User: A tryptophan lies among the nonpolar residues of a largely helical site, with glutamates to one side and arginines to the other. It belongs to the target, a PadR-like family transcriptional regulator from Bacillota. How does this 72-residue minibinder meet it?

Target: MCQSHGHGHRHGSCRCAASIERFMQPCLLLLLRRRPTHGYELMRYLEEFGFSGEDLDPGTVYRNLRRLEEEGLVSSRWDTSGGGPARRLYRLTPEGEEMLAAWVEVIKRQKSRLELFLQKYQEEFGRLE

Starting binder: NPNMTEREQLEEYLKKQFKLYKKRHLERVKKALIKAGKPGLIEETLKKESKDMDRVLARKLGEFLEEYDKVV

Predicted complex (target, then binder):
């Protein structure tokens, strides 16, 4: 029930969803690099990256998968091999693997900026003793 | 690139990688057409794929730089 009402907190709910959505694309590509995976399972695995049920929106996840597929980074097919109802099985394309590498470079540079901040904090703490 | 900011360095890196990405994608398309026995479709298909790839990569460049700008 995170900010379900009283969203005056800096656009809380909308801001959280937008932030989560931006990190979701590289996480989806990474998960699919391991193996082809169904959409429902992808939603569950996204929790490993810190996404939660309150911040996860199945429509957002499937919308990102559709966008990635339209861009040629992911492909899918109906899978009937499990003995239950047909489900979409998603996989990473060679183009998607290359795009994931570009995402990783962006993430590395973001990480470096955060590490620089922490380094400067440590330098100030050391001076203050 | 001694006078480039870190953002400009990232943008140049991404542009270089996307140029290689596009080249490899078009080579895969060409090889697939040859393997399928359809070499007569290569020119038309590569022209369309190149145009589509330019659009996708331009959007991705913008998305990556926007994401970089919003951290810290």
């Amino acid at each position: 029930m995170c900010q379900s009402h009283g969203h005056g907190h800096r656009h809380g709910s909308c801001r959280c969803a937008a932030s989560i959505e931006r990190f979701m694309q590289p996480c989806l590509l990474l998960l699919l690099r391991r193996r082809p995976t169904h959409g429902y399972e992808l939603m569950r695995y996204l929790e490993e990256f810190g996404f939660s049920g309150e911040d996860l929106d199945p429509g957002t996840v499937y919308r990102n998968l559709r966008r990635l597929e339209e861009e040629g980074l992911v492909s899918s097919r109906w899978d009937t091999s499990g003995g239950g109802p047909a489900r979409r099985l998603y996989r990473l394309t060679p183009e998607g693997e290359e795009m994931l590498a570009a995402w990783v470079e962006v993430i590395k540079r973001q990480k470096s900026r955060l590490e620089l901040f922490l380094q400067k904090y440590q330098e100030e703490f050391g001076r203050l003793e | 690139n001694p006078n480039m900011t870190e953002r400009e360095q990232l943008e140049e890196y991404l542009k270089k990688q996307f140029k290689l990405y596009k080249k490899r994608h078009l080579e895969r398309v060409k090889k697939a057409l040859i393997k399928a026995g359809k070499p007569g479709l290569i020119e038309e298909t590569l022209k369309k794929e190149s145009k589509d790839m330019d659009r996708v990569l331009a959007r991705k460049l913008g998305e990556f730089l926007e994401e970089y700008d919003k951290v810290v």

Advisor: The structures and binding effects described here are all computed predictions, not measurements. That tryptophan is target W103. From the binder's second helix, F64 rests against it and against target M99, A102 and V106, while binder R59 and K60 pair with target E71. From the first helix, R24, H25 and R28 engage an acidic patch formed by target E95 and E98. Each round makes replacements in the parent, the best binder so far, and is judged against it.

User: How should Y21N rank against the parent?

Advisor: Far below it in predicted binding. Binder Y21, in the first helix, lies against target E95, E98 and M99. With asparagine, the binder cannot be placed reliably, so its new contacts are unknown. A short polar amide is probably a poor cover for the methionine and the carbon stems of the glutamates.

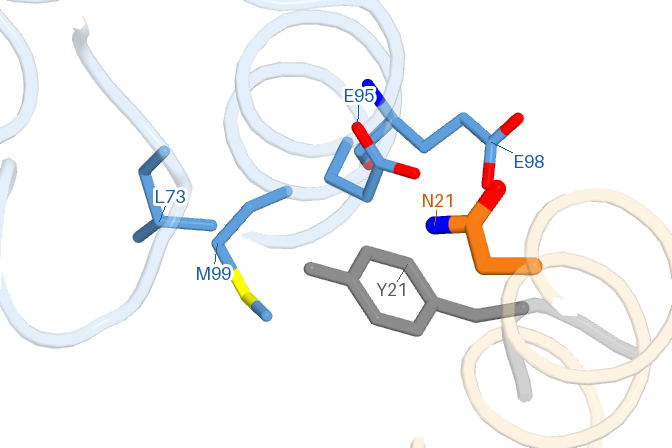
Y21N laid onto the parent's pose, with the old side chain gray, the new one orange, and target L73, E95, E98 and M99 blue. In every panel, a dashed line is a polar contact in that particular model; a bond that most other predictions lack is treated as absent in the text.

User: Which direction does affinity move with F64L and E67F together?

Advisor: Upward, by prediction, and this variant becomes the parent. In the second helix, L64 keeps target A102, W103 and V106 but leaves M99. Binder position 67 trades a salt bridge with target R22 for packing against F23 and Q110, retaining W103 and a backbone hydrogen bond to Q110. A ring plausibly suits those aromatic neighbours, though neither replacement can be credited separately.

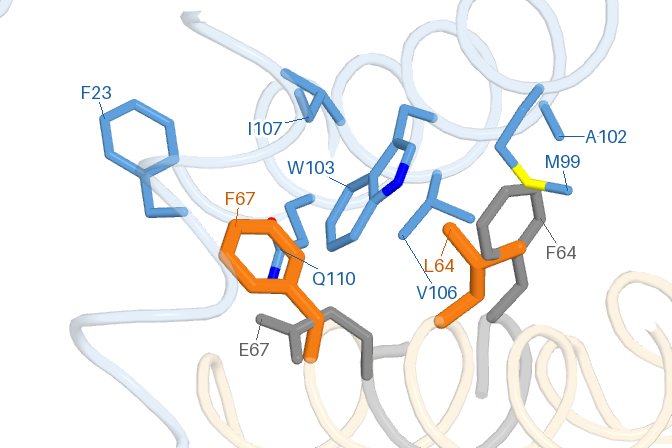
F64L and E67F with target F23, M99, A102, W103, V106 and Q110.

User: Would V56A likely compromise the binder's hold?

Advisor: Yes, the modelled hold weakens. Binder V56, in the second helix, leans on target E71, whereas alanine finds no lasting partner. Binder K60, L64 and F67 also lose some packing, suggesting that valine helps seat this helix.

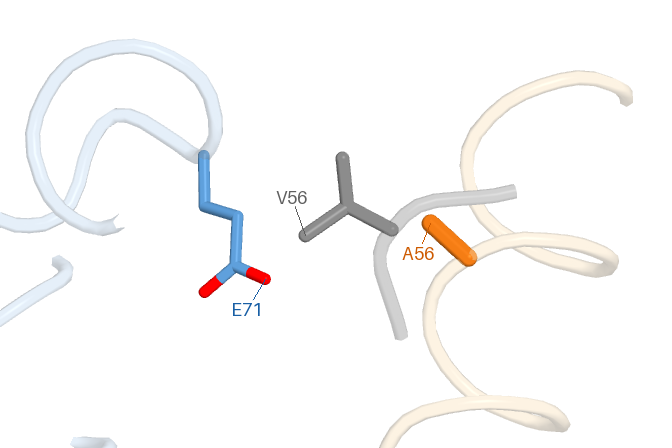
V56A beside target E71.

User: Does R24I cost us anything in binding?

Advisor: Yes, a great deal of predicted binding is lost. Binder R24 forms a salt bridge with target E98, while isoleucine makes no steady contact. Binder F18 picks up target A102, but that apparently cannot make up for removing a long, positive side chain from the acidic patch.

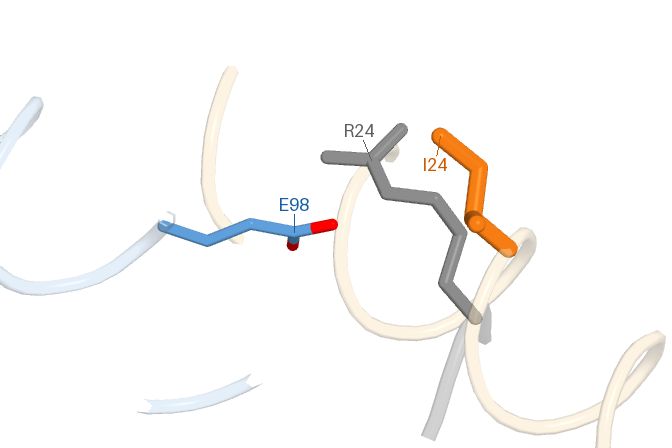
R24I beside target E98.

User: Where does the variant with E63V and F67L rank?

Advisor: Far below the parent, as computed. In the parent, binder E63 rests on target R22, near the like charge of E71, and binder F67 meets target F23, W103 and Q110. The variant has no trustworthy bound arrangement. Losing the aromatic ring may matter, but the two replacements cannot be disentangled.

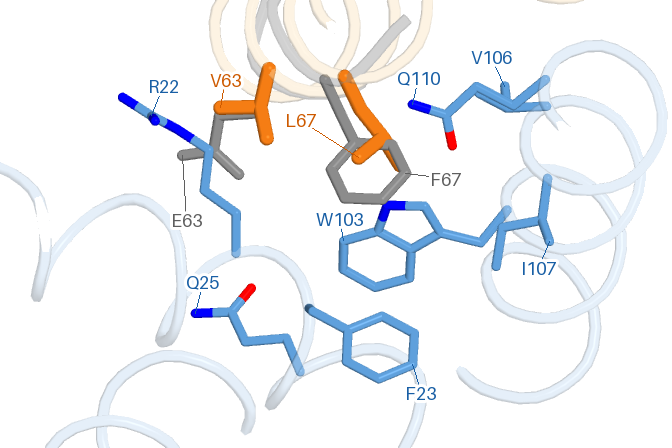
E63V and F67L with target R22, F23, Q25, W103 and Q110.

User: Which way does affinity go with E63D and Y68I?

Advisor: Sharply downward in the prediction. Binder position 63 exchanges packing on target R22 for a salt bridge with target R67, a charge that binder K60 now also approaches. At the end of the second helix, Y68 lies along target R109 and R113 and hydrogen bonds to the latter. Isoleucine instead touches target V106 and makes a backbone hydrogen bond to Q110. Uncovering the arginines could be costly, although either replacement may be responsible.

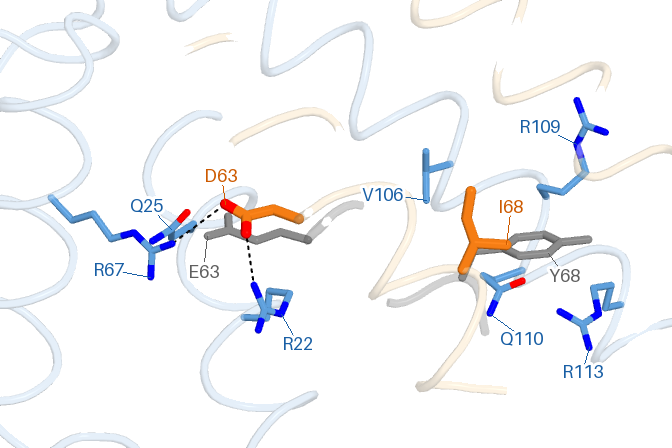
E63D and Y68I with target R22, R67, V106, R109, Q110 and R113.

User: Is Y21E likely to compromise the hold?

Advisor: Yes, the hold is expected to loosen. Glutamate touches target E98, just as tyrosine does in this parent, but brings a negative charge to an acidic surface. Several distant contacts shift too, with binder Y68 leaving target R109. Together with asparagine, this suggests that position 21 prefers a less polar side chain.

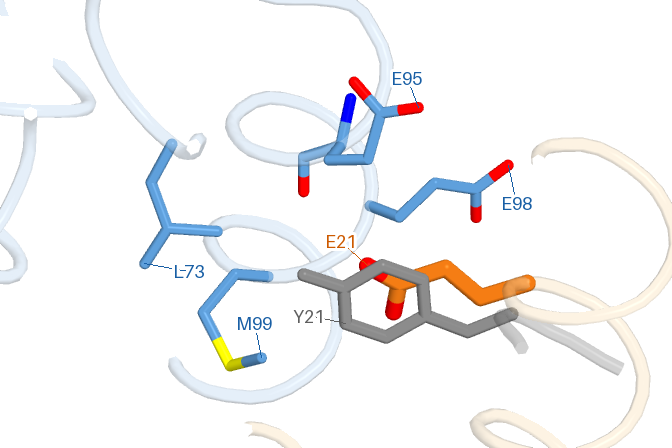
Y21E with target L73, E95, E98 and M99.

User: Is there any binding cost to R24F?

Advisor: Yes, a large predicted one. Phenylalanine settles on no target residue, and the salt bridges to target E98 from both binder R24 and R28 disappear. Branched and aromatic replacements have now fared alike, so the arginine's charge and reach are probably what count.

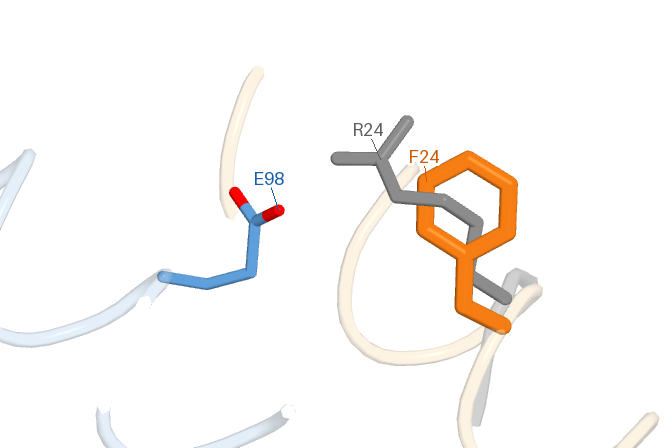
R24F beside target E98.

User: How does V71I rank against the parent?

Advisor: About level in modelled binding, so valine stays. In the binder's tail, V71 touches target Q110 and L114, while isoleucine touches only Q110. The L114 contact seems to contribute little.

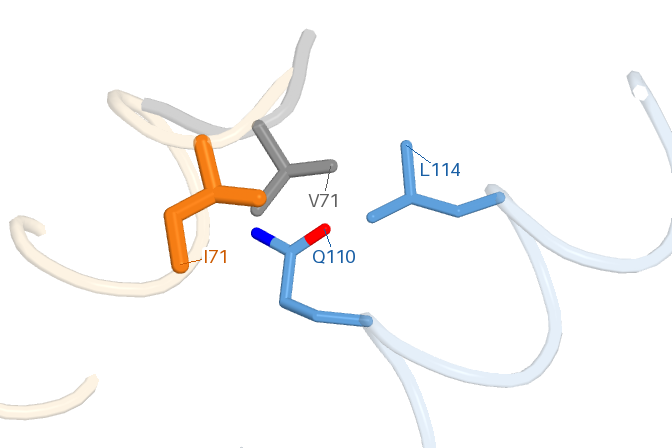
V71I with target Q110 and L114.

User: Where does affinity move with F67Y and Y68F?

Advisor: Essentially nowhere, by prediction, and the parent is kept. Binder Y67 retains target W103 and the backbone hydrogen bond to Q110, but packs against R22 in place of F23 and Q110. Binder F68 loses the hydrogen bond to target R113, yet still covers R109 and R113 and adds V106. The rings may matter more than their hydroxyls, unless opposing effects cancel.

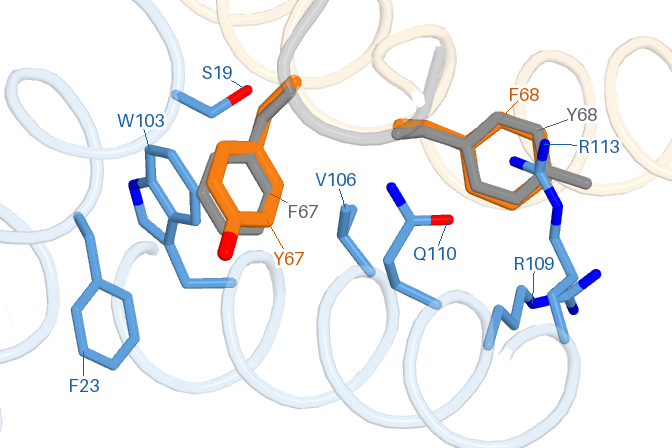
F67Y and Y68F with target F23, W103, V106, R109, Q110 and R113.

User: Would F18W compromise the hold on the target?

Advisor: Probably, since computed binding falls. Binder F18, in the first helix, sits on target M99, and tryptophan extends to E98 as well. Binder Y21 gains a hydrogen bond to target E95, but binder H25 loses its packing there, and binder R28 loses target P94 and its E95 salt bridge. The larger ring appears to disturb the contacts farther along the helix.

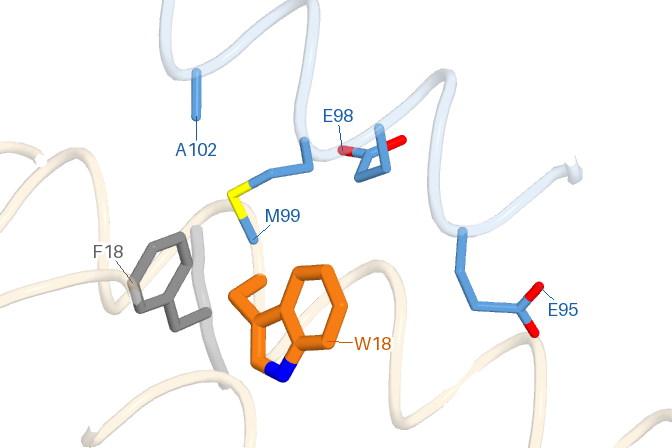
F18W with target E95, E98, M99 and A102.

User: Does K70D cost us any binding?

Advisor: No, it gains predicted binding and is carried forward. Binder K70, just past the second helix, only grazes target R15 and S19. Aspartate nestles against S19, hydrogen bonds to it and forms a salt bridge with target R22. Elsewhere, binder E63 pairs with target R67, and binder Y68 reaches target V106. A negative charge likely suits this arginine-rich edge better than a positive one.

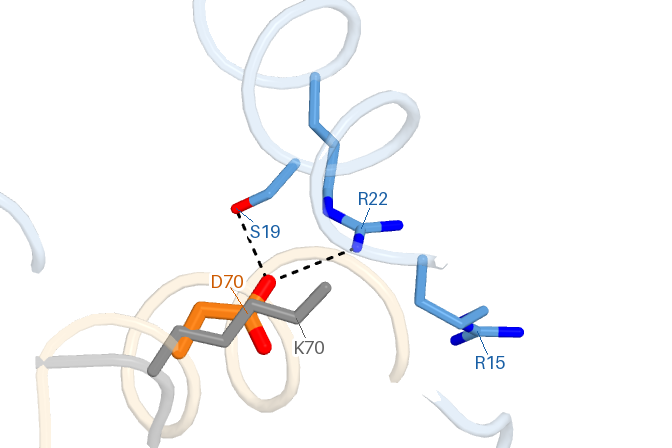
K70D with target R15, S19 and R22.

User: How should V56N with F67L be ranked?

Advisor: Far below the new parent in expected binding. Binder N56 gives up valine's contact with target E71, and binder R59 loses its salt bridge there. Binder L67 keeps the backbone hydrogen bond to target Q110, but packs only against V106, where phenylalanine meets R22, F23, W103 and Q110. Both replacements may contribute, given the earlier results for V56A and the other pair containing F67L.

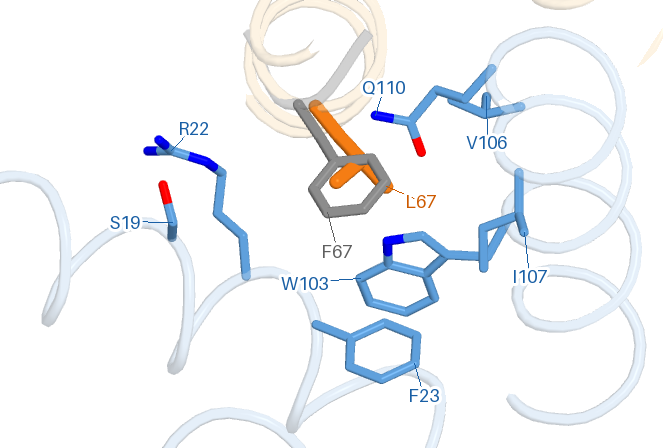
F67L with target R22, F23, W103, V106 and Q110.

User: Which direction does Y21I take affinity?

Advisor: Upward, as modelled, making this the parent. Here binder Y21 rests on target E98 and hydrogen bonds to its backbone. Isoleucine gives up that bond but lies against both E98 and M99. Alongside the asparagine and glutamate results, this suggests that nonpolar packing is what the position needs, with no requirement for a ring.

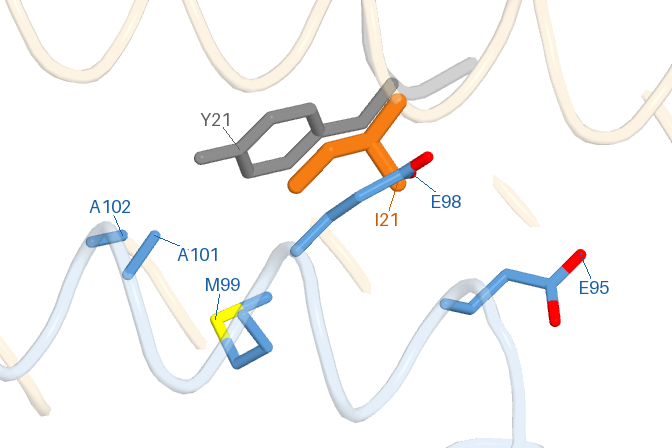
Y21I with target E95, E98, M99 and A102.

User: Would E6R with R28D likely compromise the hold?

Advisor: Yes, severely, according to the prediction. Binder position 6, early in the first helix, only brushes target R109 with either side chain. Binder R28 lies on target P94 and bridges to E95 and E98, whereas aspartate loses those contacts and puts a like charge near E95. Binder I21 also slips off target M99. The reversal at 28 looks the likelier cause, though this pair alone cannot establish it.

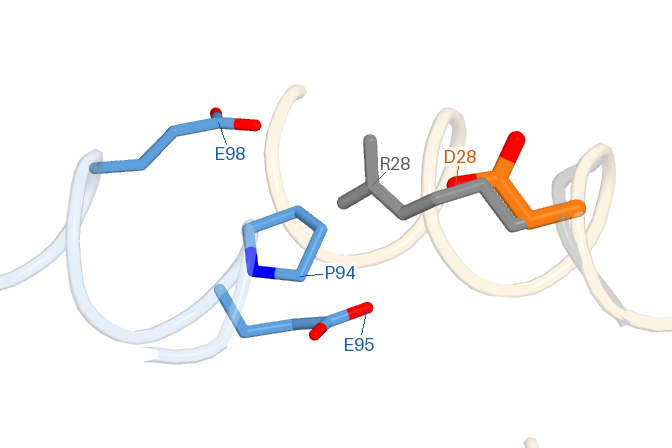
R28D with target P94, E95 and E98.

User: Does E66K cost anything?

Advisor: No, computed binding holds about steady, and the parent stays. Binder E66, in the second helix, forms a salt bridge with target R22. Lysine lies against R22 instead, close to its charge and that of target R15, while binder V72 gains target R113. The contacts do not readily explain why this reversal is tolerated.

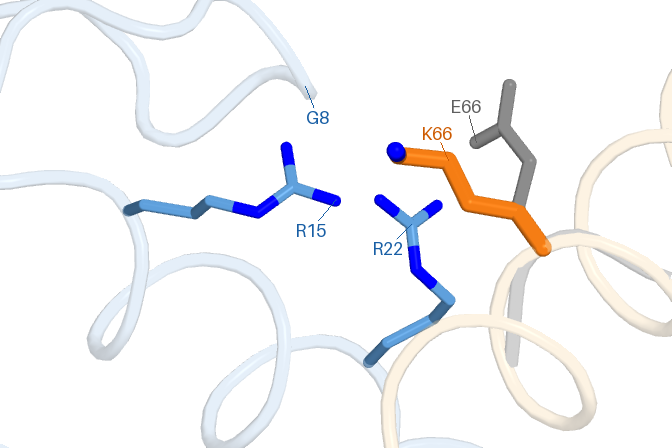
E66K with target G8, R15 and R22.

User: Where do T45V and K60W together rank?

Advisor: Below the parent in predicted binding. Binder position 45, in the second helix, has no stable target contact before or after. Binder K60 hydrogen bonds to target Q25, pairs with E71 and touches M99. Tryptophan spreads over target Q25, L68, E71, L73, M99 and W103 and hydrogen bonds to E71, but lacks the salt bridge. Binder E63 also switches from target R67 to R22. Broader packing may not repay the lost charge pairing, though T45V could contribute.

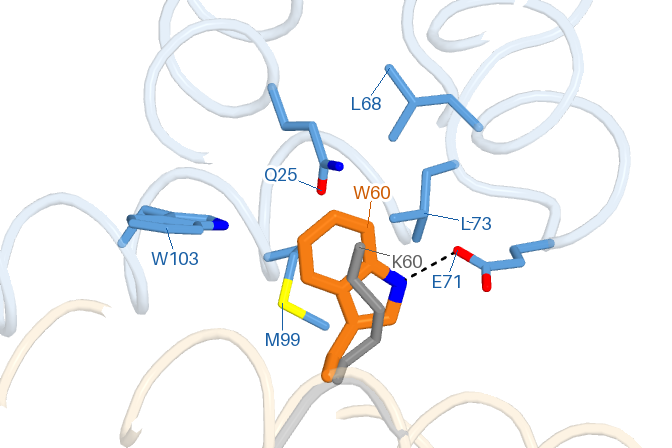
K60W with target Q25, L68, E71, L73, M99 and W103.

User: Which way does affinity move with E66R?

Advisor: It is predicted to stay put, so glutamate remains. Arginine replaces the salt bridge to target R22 with packing against it, and binder V72 again reaches target R113. With both positive replacements tolerated, that bridge seems dispensable.

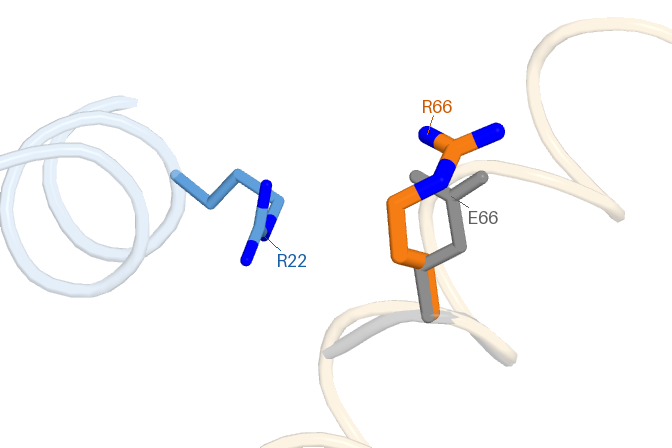
E66R beside target R22.

User: Would E6R alone compromise the hold?

Advisor: Unlikely; the modelled hold is about the same, and the parent is retained. Glutamate skims target R109, and arginine skims R109 and R113, neither engaging closely. This points to R28D as the main source of the predicted loss when the two are combined.

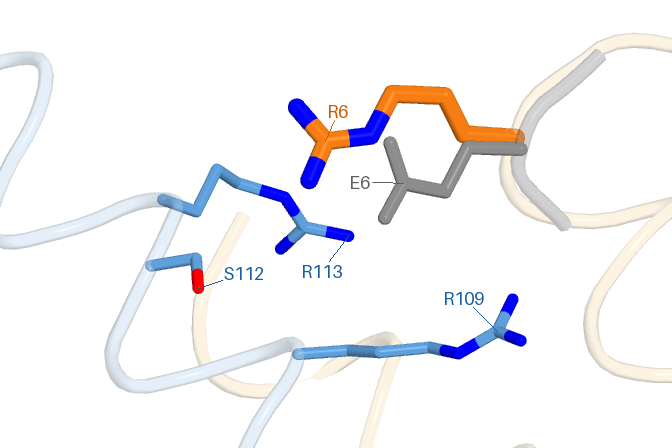
E6R with target R109, S112 and R113.

User: Which design comes out best overall?

Advisor: The one carrying Y21I, F64L, E67F and K70D. It is predicted to bind far better than the start, and its interface is modelled with confidence.

Final binder: NPNMTEREQLEEYLKKQFKLIKKRHLERVKKALIKAGKPGLIEETLKKESKDMDRVLARKLGELLEFYDDVV

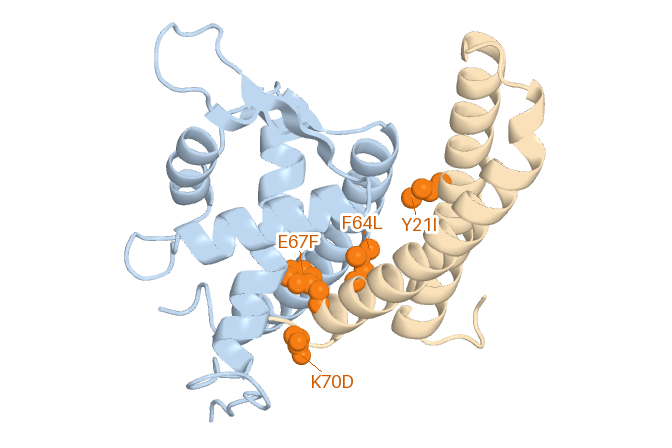
The whole final complex, with the target pale blue, the binder pale orange and the side chains that differ from the start as orange spheres.

User: What does this target want from a binder?

Advisor: The predictions favor a nonpolar centre with matching charges on either side. In the centre, binder L10, L14, F18, I21 and L64 cover the target helix bearing M99, A102, W103 and V106. Binder F67 meets target F23, W103 and I107, while binder Y68 lies along target R109 and R113. Aromatic rings are favored at both positions, although that evidence comes entirely from paired replacements.

On the acidic side, the predictions favor arginines at binder positions 24 and 28, facing the target's E95 and E98 patch, along with valine at 56 and probably lysine at 60 against target E71. On the basic side, they favor aspartate at binder position 70, near target R22. Binder positions 6, 66 and 71 tolerate the replacements tried.

They weigh against a small polar or acidic side chain at binder position 21, a nonpolar one at 24, an acid at 28 and a smaller one at 56. Extra bulk also calls for caution: tryptophan at 18 or 60 touches more of the target, yet both variants carrying it are predicted to bind less well.